The target is the protein component of ribonuclease P from Gammaproteobacteria.

Target sequence: MPDLAFRRQSRLLKPAEFKRVFDNTALRGSTADLLVLAAPNEQDQPRIGFVLAKKQIKRAVDRNRVKRLIRESFRAHQHDIAALDLVILARSGITGLDNQQIREMIDALWFRLKQPHGRQANGNRNKRRQTGR

Starting nanobody, numbered sequentially along the chain: QVQLQESGGGLVQPGGSLRLSCAASGSISIIQVMGWYRQPPGKQREWVATILIDGSKYYADSVKGRFAISRDNAKNTVYLQMNDLKPEDTAVYYCNAIDFDPSSWGQGTQVTVSS

Structure prediction before any mutation:
Amino acid sequence: MPDLAFRRQSRLLKPAEFKRVFDNTALRGSTADLLVLAAPNEQDQPRIGFVLAKKQIKRAVDRNRVKRLIRESFRAHQHDIAALDLVILARSGITGLDNQQIREMIDALWFRLKQPHGRQANGNRNKRRQTGR
Amino acid sequence: QVQLQESGGGLVQPGGSLRLSCAASGSISIIQVMGWYRQPPGKQREWVATILIDGSKYYADSVKGRFAISRDNAKNTVYLQMNDLKPEDTAVYYCNAIDFDPSSWGQGTQVTVSS
């Protein structure tokens, strides 16, 4: 039986949820084929939503493959991601990548989202204000 | 990167209409997220509307039903049709492509709604 509580709590599905991210975008990360927009949330966990346009990724099997790989990576890193609502957008070039290339691409974006602007980032530190380099 | 230029602002009476244009120096066909923002006098810049590459559109509550965002990739232009304008819509309006660094804002276009 699927874990419906995990799916609902970790997913952005409603237009109002996407709107809130666009209204409150605080961070973004991009690669050649992915864009991630992030807004703080008042939940105790990160949540993820997708914009995979049919014009960009024509086949449903390709859109489903991309979503699955990104969700798997998100789940593996969710304890390291702040309480953010994340909107993932993909360009057509992503269909030309194999599974490992997609995983590496999205993992690099998670790393960038964990590094706040204007301070030294490090996986073990709860940063003090003004921790310089 | 693509440079964006706002135009179409002006002075208008309450209830009037204006159409703002956001002309790009290059192709917008690969730009995933285009938005309109505004800065009212003495206030911080606020989000107005967003259009995605798939055609999805999102609006701030204060403008929903009165404003319409659209994009024309062949003309490399994003539009904001503003109807039933109110004094609180007075602001400098900016467009931006979130695909690029959003810290670089243009000069914007002034919209003034006064009786």
């Amino acid at each position: 039986m699927p874990d419906l509580a995990f799916r609902r709590q970790s997913r952005l599905l409603k237009p109002a949820e996407f709107k809130r991210v666009f209204d409150n975008t605080a961070l973004r990360g991009s690669t050649a084929d992915l864009l991630v927009l992030a807004a703080p949330n008042e939940q105790d966990q990160p949540r993820i939503g997708f914009v995979l346009a049919k014009k960009q990724i024509k086949r449903a099997v390709d859109r489903n493959r991309v979503k699955r790989l990104i969700r798997e990576s998100f789940r593996a890193h969710q304890h390291d991601i702040a309480a953010l609502d994340l909107v993932i957008l993909a360009r057509s070039g992503i269909t030309g990548l194999d599974n490992q290339q997609i995983r590496e691409m999205i993992d690099a974006l998670w790393f960038r989202l964990k590094q706040p602007h204007g301070r030294q980032a490090n996986g073990n530190r709860n940063k003090r204000r003004q921790t310089g380099r | 990167q693509v440079q964006l230029q706002e135009s179409g602002g002006g002075l208008v009476q309450p209830g009037g209409s204006l159409r703002l244009s956001c002309a790009a120096s290059g192709s917008i066909s690969i730009i995933q997220v285009m938005g309109w923002y505004r800065q009212p006098p003495g206030k911080q810049r606020e989000w107005v509307a967003t259009i995605l590459i798939d055609g999805s559109k999102y609006y701030a509550d204060s403008v929903k039903g009165r404003f319409a965002i659209s994009r024309d990739n062949a003309k490399n232009t994003v539009y904001l049709q503003m109807n039933d304008l109110k004094p609180e819509d007075t602001a400098v309006y900016y467009c931006n492509a979130i695909d690029f660094d959003p810290s670089s804002w243009g000069q914007g276009t002034q919209v003034t709604v006064s009786s």

All structures and binding outcomes here come from computation, not measurement.

## Round 1: CDR2 and CDR3

D54N+D101E+P102Y is predicted to bind more weakly than the starting design, which remains the parent. Binder N54 keeps the aspartate's contact with target A53, but Y102 only grazes the R28 side chain that proline rested against, and E101 scarcely reaches target R28 and R91. The binder shifts, so that its F100 gains contacts while its Q32 loses target L89, A90 and R91. That trade may be the cost.

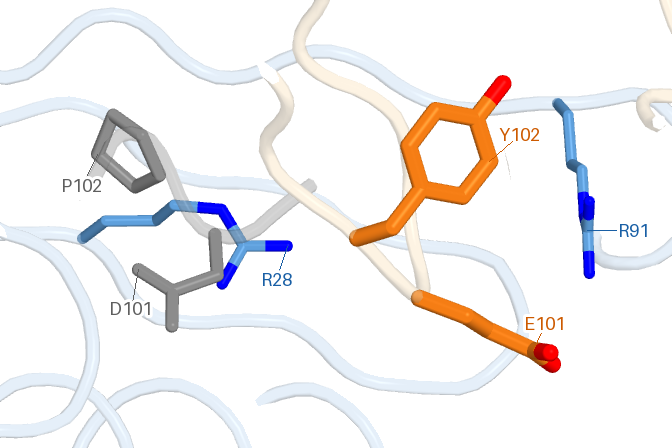
D101E+P102Y near target R28 and R91, with old side chains gray, new ones orange and target residues blue. Only one of the repeated predictions is pictured each time, with dashes for its possible hydrogen bonds; the text goes by what most predictions agree on, which may be fewer bonds.

## Round 2: Positions 99 and 100

D99S+F100I is a much poorer predicted binder. In the parent, both residues hydrogen-bond through backbone to target R28, and D99 forms a salt bridge with target R91. Serine cannot supply that charge, and β-branched isoleucine may reshape the loop. The variant has no reliable pose, so these explanations are inferences.

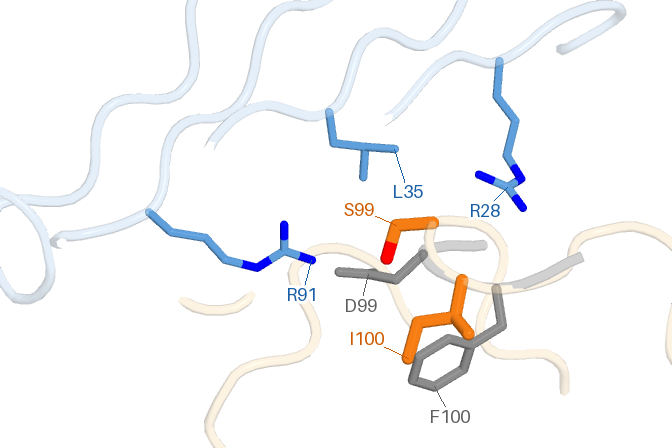
D99S+F100I overlaid on the parent's pose, with target R28, L35 and R91.

## Round 3: Positions 53 and 59

I53L+Y59F is predicted to bind worse. In the parent, I53 lies against target Q56, and Y59 only brushes target K19. Both mutations are conservative, yet the variant cannot be placed with confidence, and these modest contacts do not explain why.

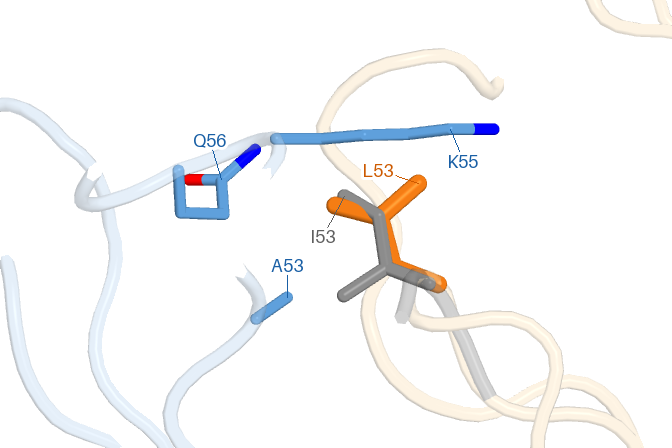
I53L beside target A53, K55 and Q56.

## Round 4: Positions 58, 99 and 102

Y58M+D99M+P102E is predicted to destabilize the complex greatly. The parent's Y58 covers P15, F18, K19 and F22 on a target helix, a surface that flexible methionine may fit less well than a flat ring. The D99 charge and the proline against target R28 also disappear. No dependable pose emerges, and the three effects cannot be separated.

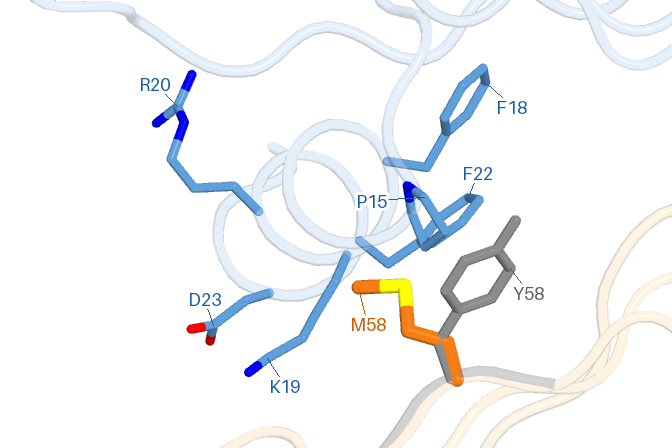
Y58M overlaid on the parent's pose, with target P15, F18, K19 and F22.

## Round 5: Positions 52 and 100

With L52F+F100Y, the nanobody is predicted to bind far more weakly, and its placement is uncertain. The parent's L52 nestles against target F22 and V51. Phenylalanine is also hydrophobic but may be too bulky there, while the hydroxyl added at binder position 100 needs room and a polar partner.

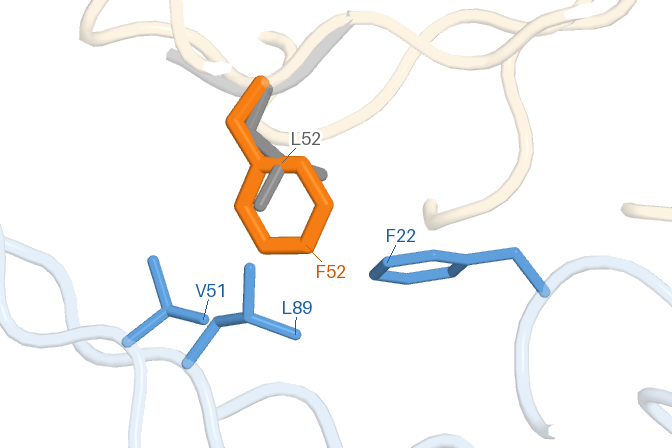
L52F overlaid on the parent's pose, with target F22, V51 and L89.

## Round 6: Positions 32 and 99

Q32Y+D99Q makes a far poorer predicted binder, without a trustworthy pose. The parent's Q32 lies against target L89 and R91 and hydrogen-bonds to the target's A90 backbone. A rigid tyrosine may be unable to do both jobs, and neutral Q99 cannot keep the salt bridge to target R91.

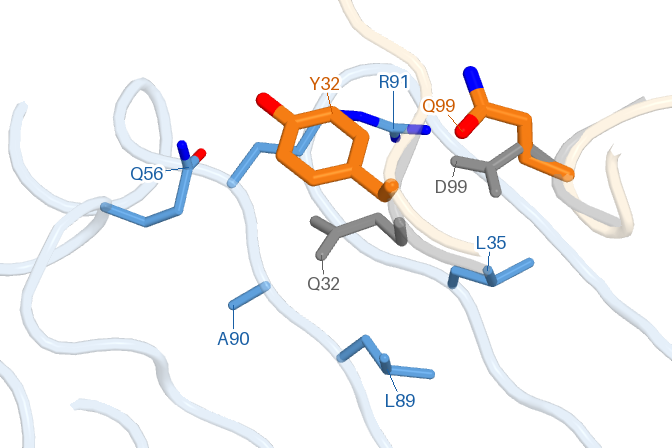
Q32Y+D99Q overlaid on the parent's pose, with target L35, L89, A90 and R91.

## Round 7: Positions 57, 99 and 101

K57T+D99T+D101G is predicted to bind much worse, and no convincing complex forms. In the parent, K57 has no consistent target partner and D101 only skims target R28. This leaves the loss of D99, with its backbone hydrogen bond and salt bridge, as the likeliest cause.

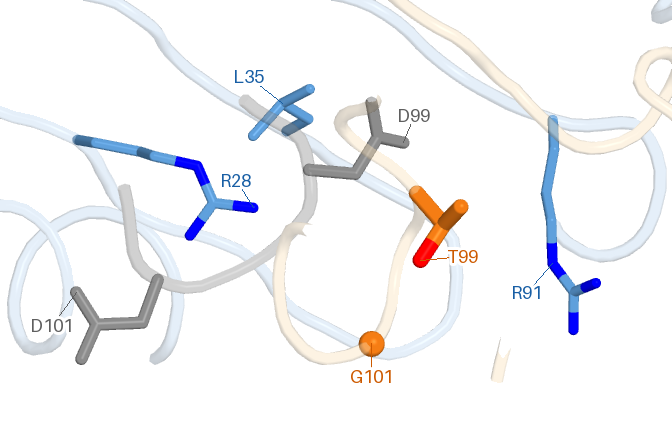
D99T+D101G near target R28, L35 and R91.

## Round 8: Positions 30, 59 and 101

I30D+Y59Q+D101G is predicted to bind more tightly, and it becomes the parent. Binder position 30 exchanges a backbone hydrogen bond with target R91 for a salt bridge with target K55. G101 gains a backbone hydrogen bond to target R28, perhaps because glycine lets the loop bend more freely. Q59, like the tyrosine, hardly meets target K19.

The pose also shifts. Binder I98 now leans on target R28 instead of hydrogen-bonding to it, and F100 settles against target A32 and D33, while Q32 and V33 give up some packing. No single mutation can take the credit, although D101G is evidently compatible with an improved prediction, which reinforces the suspicion of D99T in round 7.

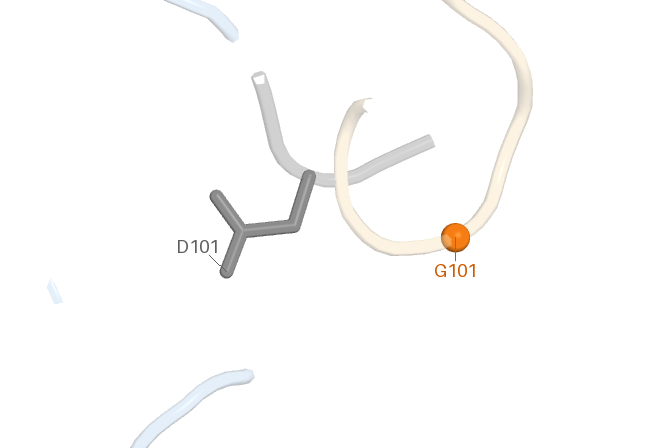
D101G, with the old binder overlaid on the new pose.

## Round 9: Positions 29 and 100

S29G+F100Y is predicted to destabilize the complex severely, leaving its arrangement unresolved. The parent's S29 is only marginally in contact with target K55, but its F100 sits among target A32, D33, L34, L35 and R91. An extra hydroxyl may fit poorly there, as suspected in round 5, or glycine may loosen CDR1.

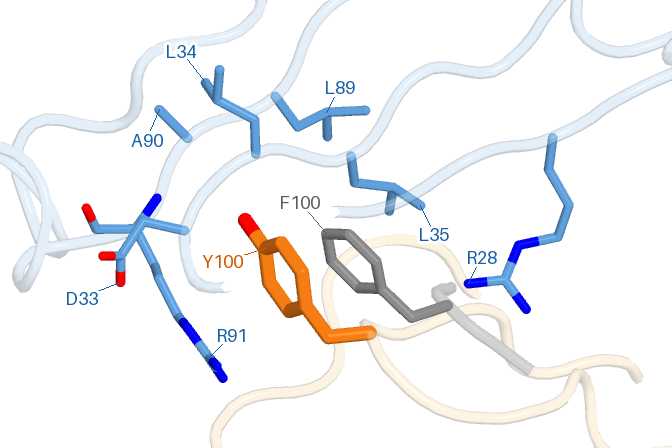
F100Y among target D33, L34, L35 and R91.

## Round 10: Positions 54 and 103

D54N+S103T is a better predicted binder and takes over as the parent. N54 still rests on target A53, and T103 retains the serine's hydrogen bond to target R28. Binder F100 loses contact with target A32, so the contacts do not account for the gain. D54N also appeared in round 1, where the outcome may have owed more to the CDR3 mutations.

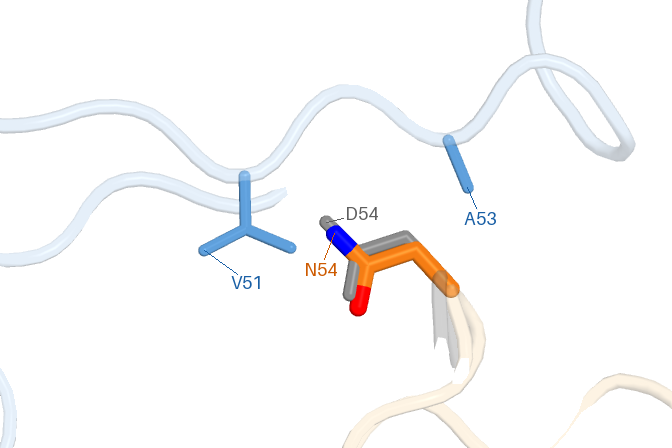
D54N beside target V51 and A53.

## Round 11: Positions 33 and 103

V33S+T103V is predicted to bind far worse. Valine resembles threonine in shape but lacks its hydroxyl, so V103 lies against target R28 without the hydrogen bond. S33 loses the valine's faint contact with target L37 and L89.

Elsewhere, binder D30 trades the hydrogen bond it makes to target Q56 in this parent for a salt bridge with target R91. Binder Q32 loses its bond to target A90, and binder I98 leaves target R28. The missing hydroxyl plausibly matters, but it is not tested alone.

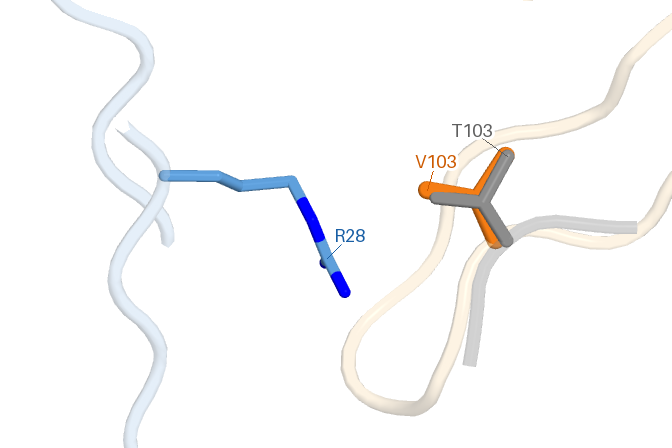
T103V beside target R28.

## Round 12: Positions 30 and 98

D30E+I98D is predicted to bind about as well as the parent, and it is not carried forward. E30 keeps the hydrogen bond to target Q56, and D98 replaces packing against target R28 with a salt bridge. Binder V33 gains packing on target L37 and L89, while binder Q32 loses its bond to target A90. These changes may cancel, and a new salt bridge must also repay the cost of stripping water from its charges.

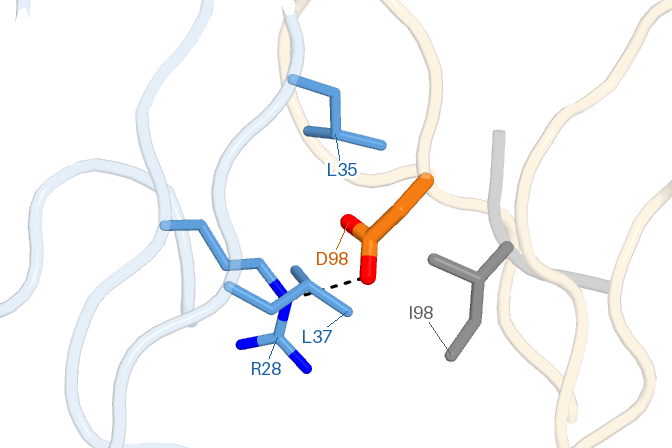
I98D near target R28, L35 and L37.

## Round 13: Positions 30, 98 and 99

D30E+I98R+D99N is predicted to bind much more weakly, with no credible pose. Since E30 was tolerated in round 12, suspicion falls on CDR3. Arginine at binder position 98 could repel target R28, which accepts either isoleucine or aspartate as a neighbor. N99 removes a nearby negative charge as well.

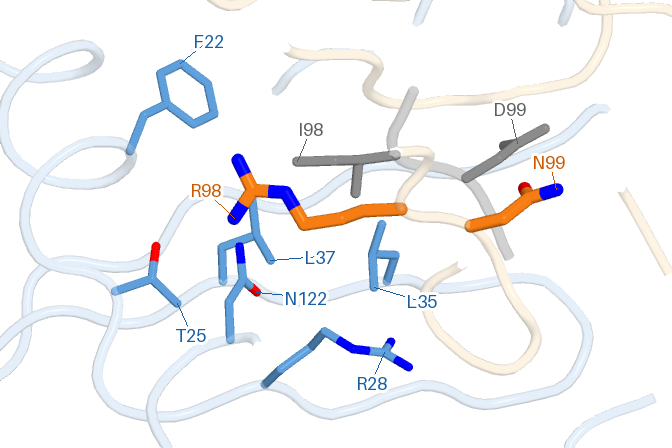
I98R+D99N with target F22, R28, L35 and L37.

## Round 14: Positions 29 and 99

S29G+D99V gives a much poorer predicted binder whose position on the target is unclear. The parent's S29 and D99 make backbone hydrogen bonds to target K55 and R28, respectively. Side chains influence backbone shape, so flexible glycine or branched valine could disrupt even these bonds.

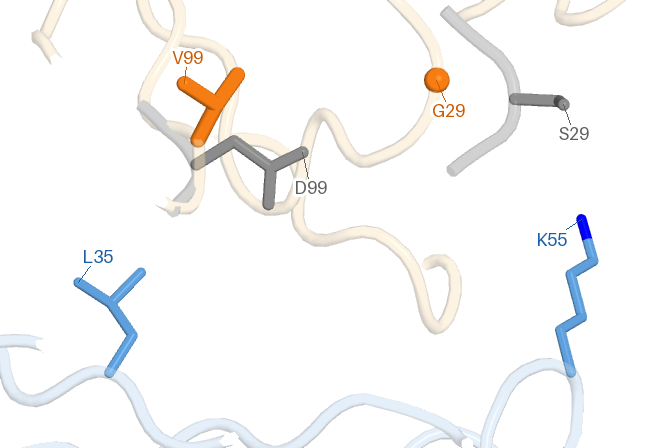
S29G+D99V with target L35 and K55.

## Round 15: Positions 33 and 58

V33F+Y58L is predicted to destabilize the complex sharply, and the model finds no firm placement. The parent's V33 just reaches target L37 and L89, but phenylalanine may overfill that space. L58, like M58 in round 4, removes the aromatic ring that covers the target helix.

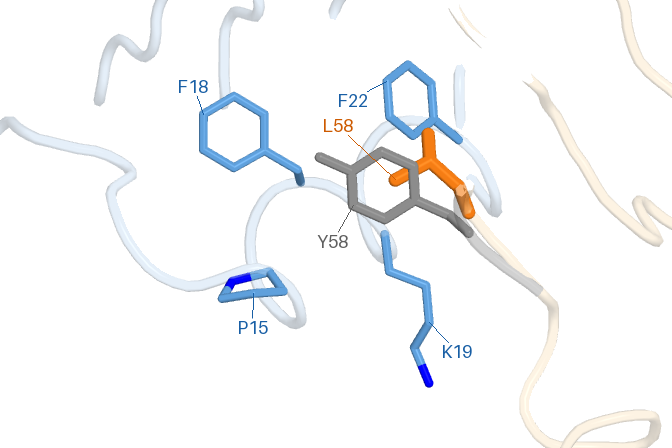
Y58L overlaid on the parent's pose, with target P15, F18, K19 and F22.

## Round 16: Positions 50, 100 and 103

T50I+F100A+T103L is predicted to bind much worse and has no dependable pose. Alanine cannot fill the space F100 occupies among target D33, L34, L35, A90 and R91. L103 lacks a hydroxyl for target R28, and I50 adds bulk against target F22. Any of these could contribute.

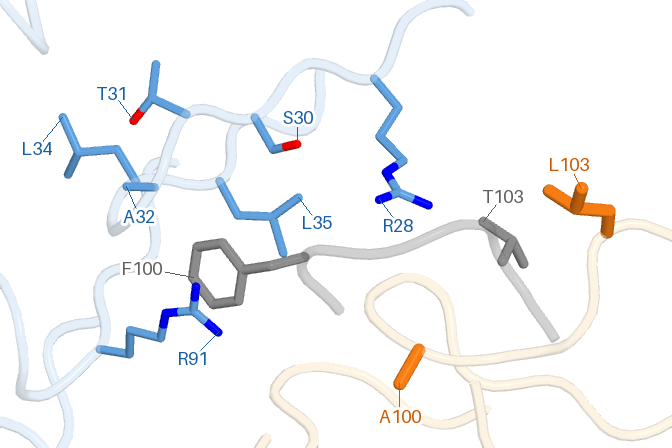
F100A+T103L overlaid on the parent's pose, with target R28, L34, L35 and R91.

## What the target wants

The best design is the round 10 variant, I30D+D54N+Y59Q+D101G+S103T. It is predicted to bind far more tightly than the starting nanobody, with moderate confidence in the modelled interface.

Final sequence: QVQLQESGGGLVQPGGSLRLSCAASGSISDIQVMGWYRQPPGKQREWVATILINGSKYQADSVKGRFAISRDNAKNTVYLQMNDLKPEDTAVYYCNAIDFGPTSWGQGTQVTVSS

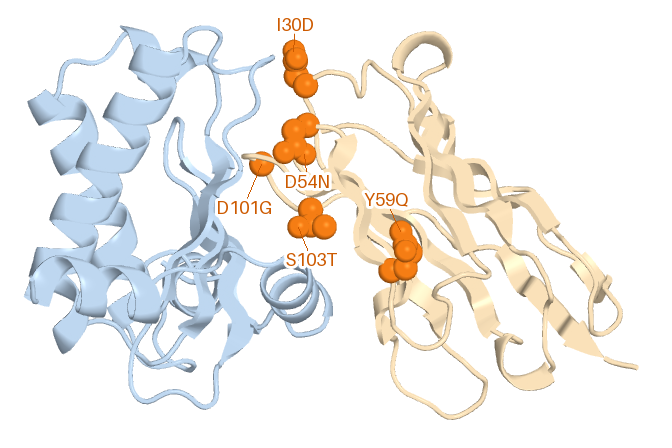
The final complex, with the target pale blue, the binder pale orange and the mutated side chains as orange spheres.

The predictions favor hydrophobic cover for the target helix around F22, supplied by binder W47, T50, L52 and an aromatic Y58, with binder D61 pairing with target K19. In CDR1, they favor an acidic residue at position 30 near target K55 and Q56, glutamine at 32 to reach the target's A90 backbone, and a modest hydrophobic side chain at 33.

CDR3 engages target R28, with backbone hydrogen bonds involving D99 and G101, a hydroxyl at 103, and isoleucine or aspartate at 98. Beside them, phenylalanine at binder position 100 fills the site around target L35 and R91.

The predictions argue against replacing binder Y58, D99 or F100, removing the hydroxyl at 103, placing glycine at 29 or arginine at 98, and adding aromatic bulk at 32, 33 or 52. Every round combines mutations, so these preferences are inferred, most firmly where different substitutions repeatedly accompany a predicted loss, as at D99 and F100.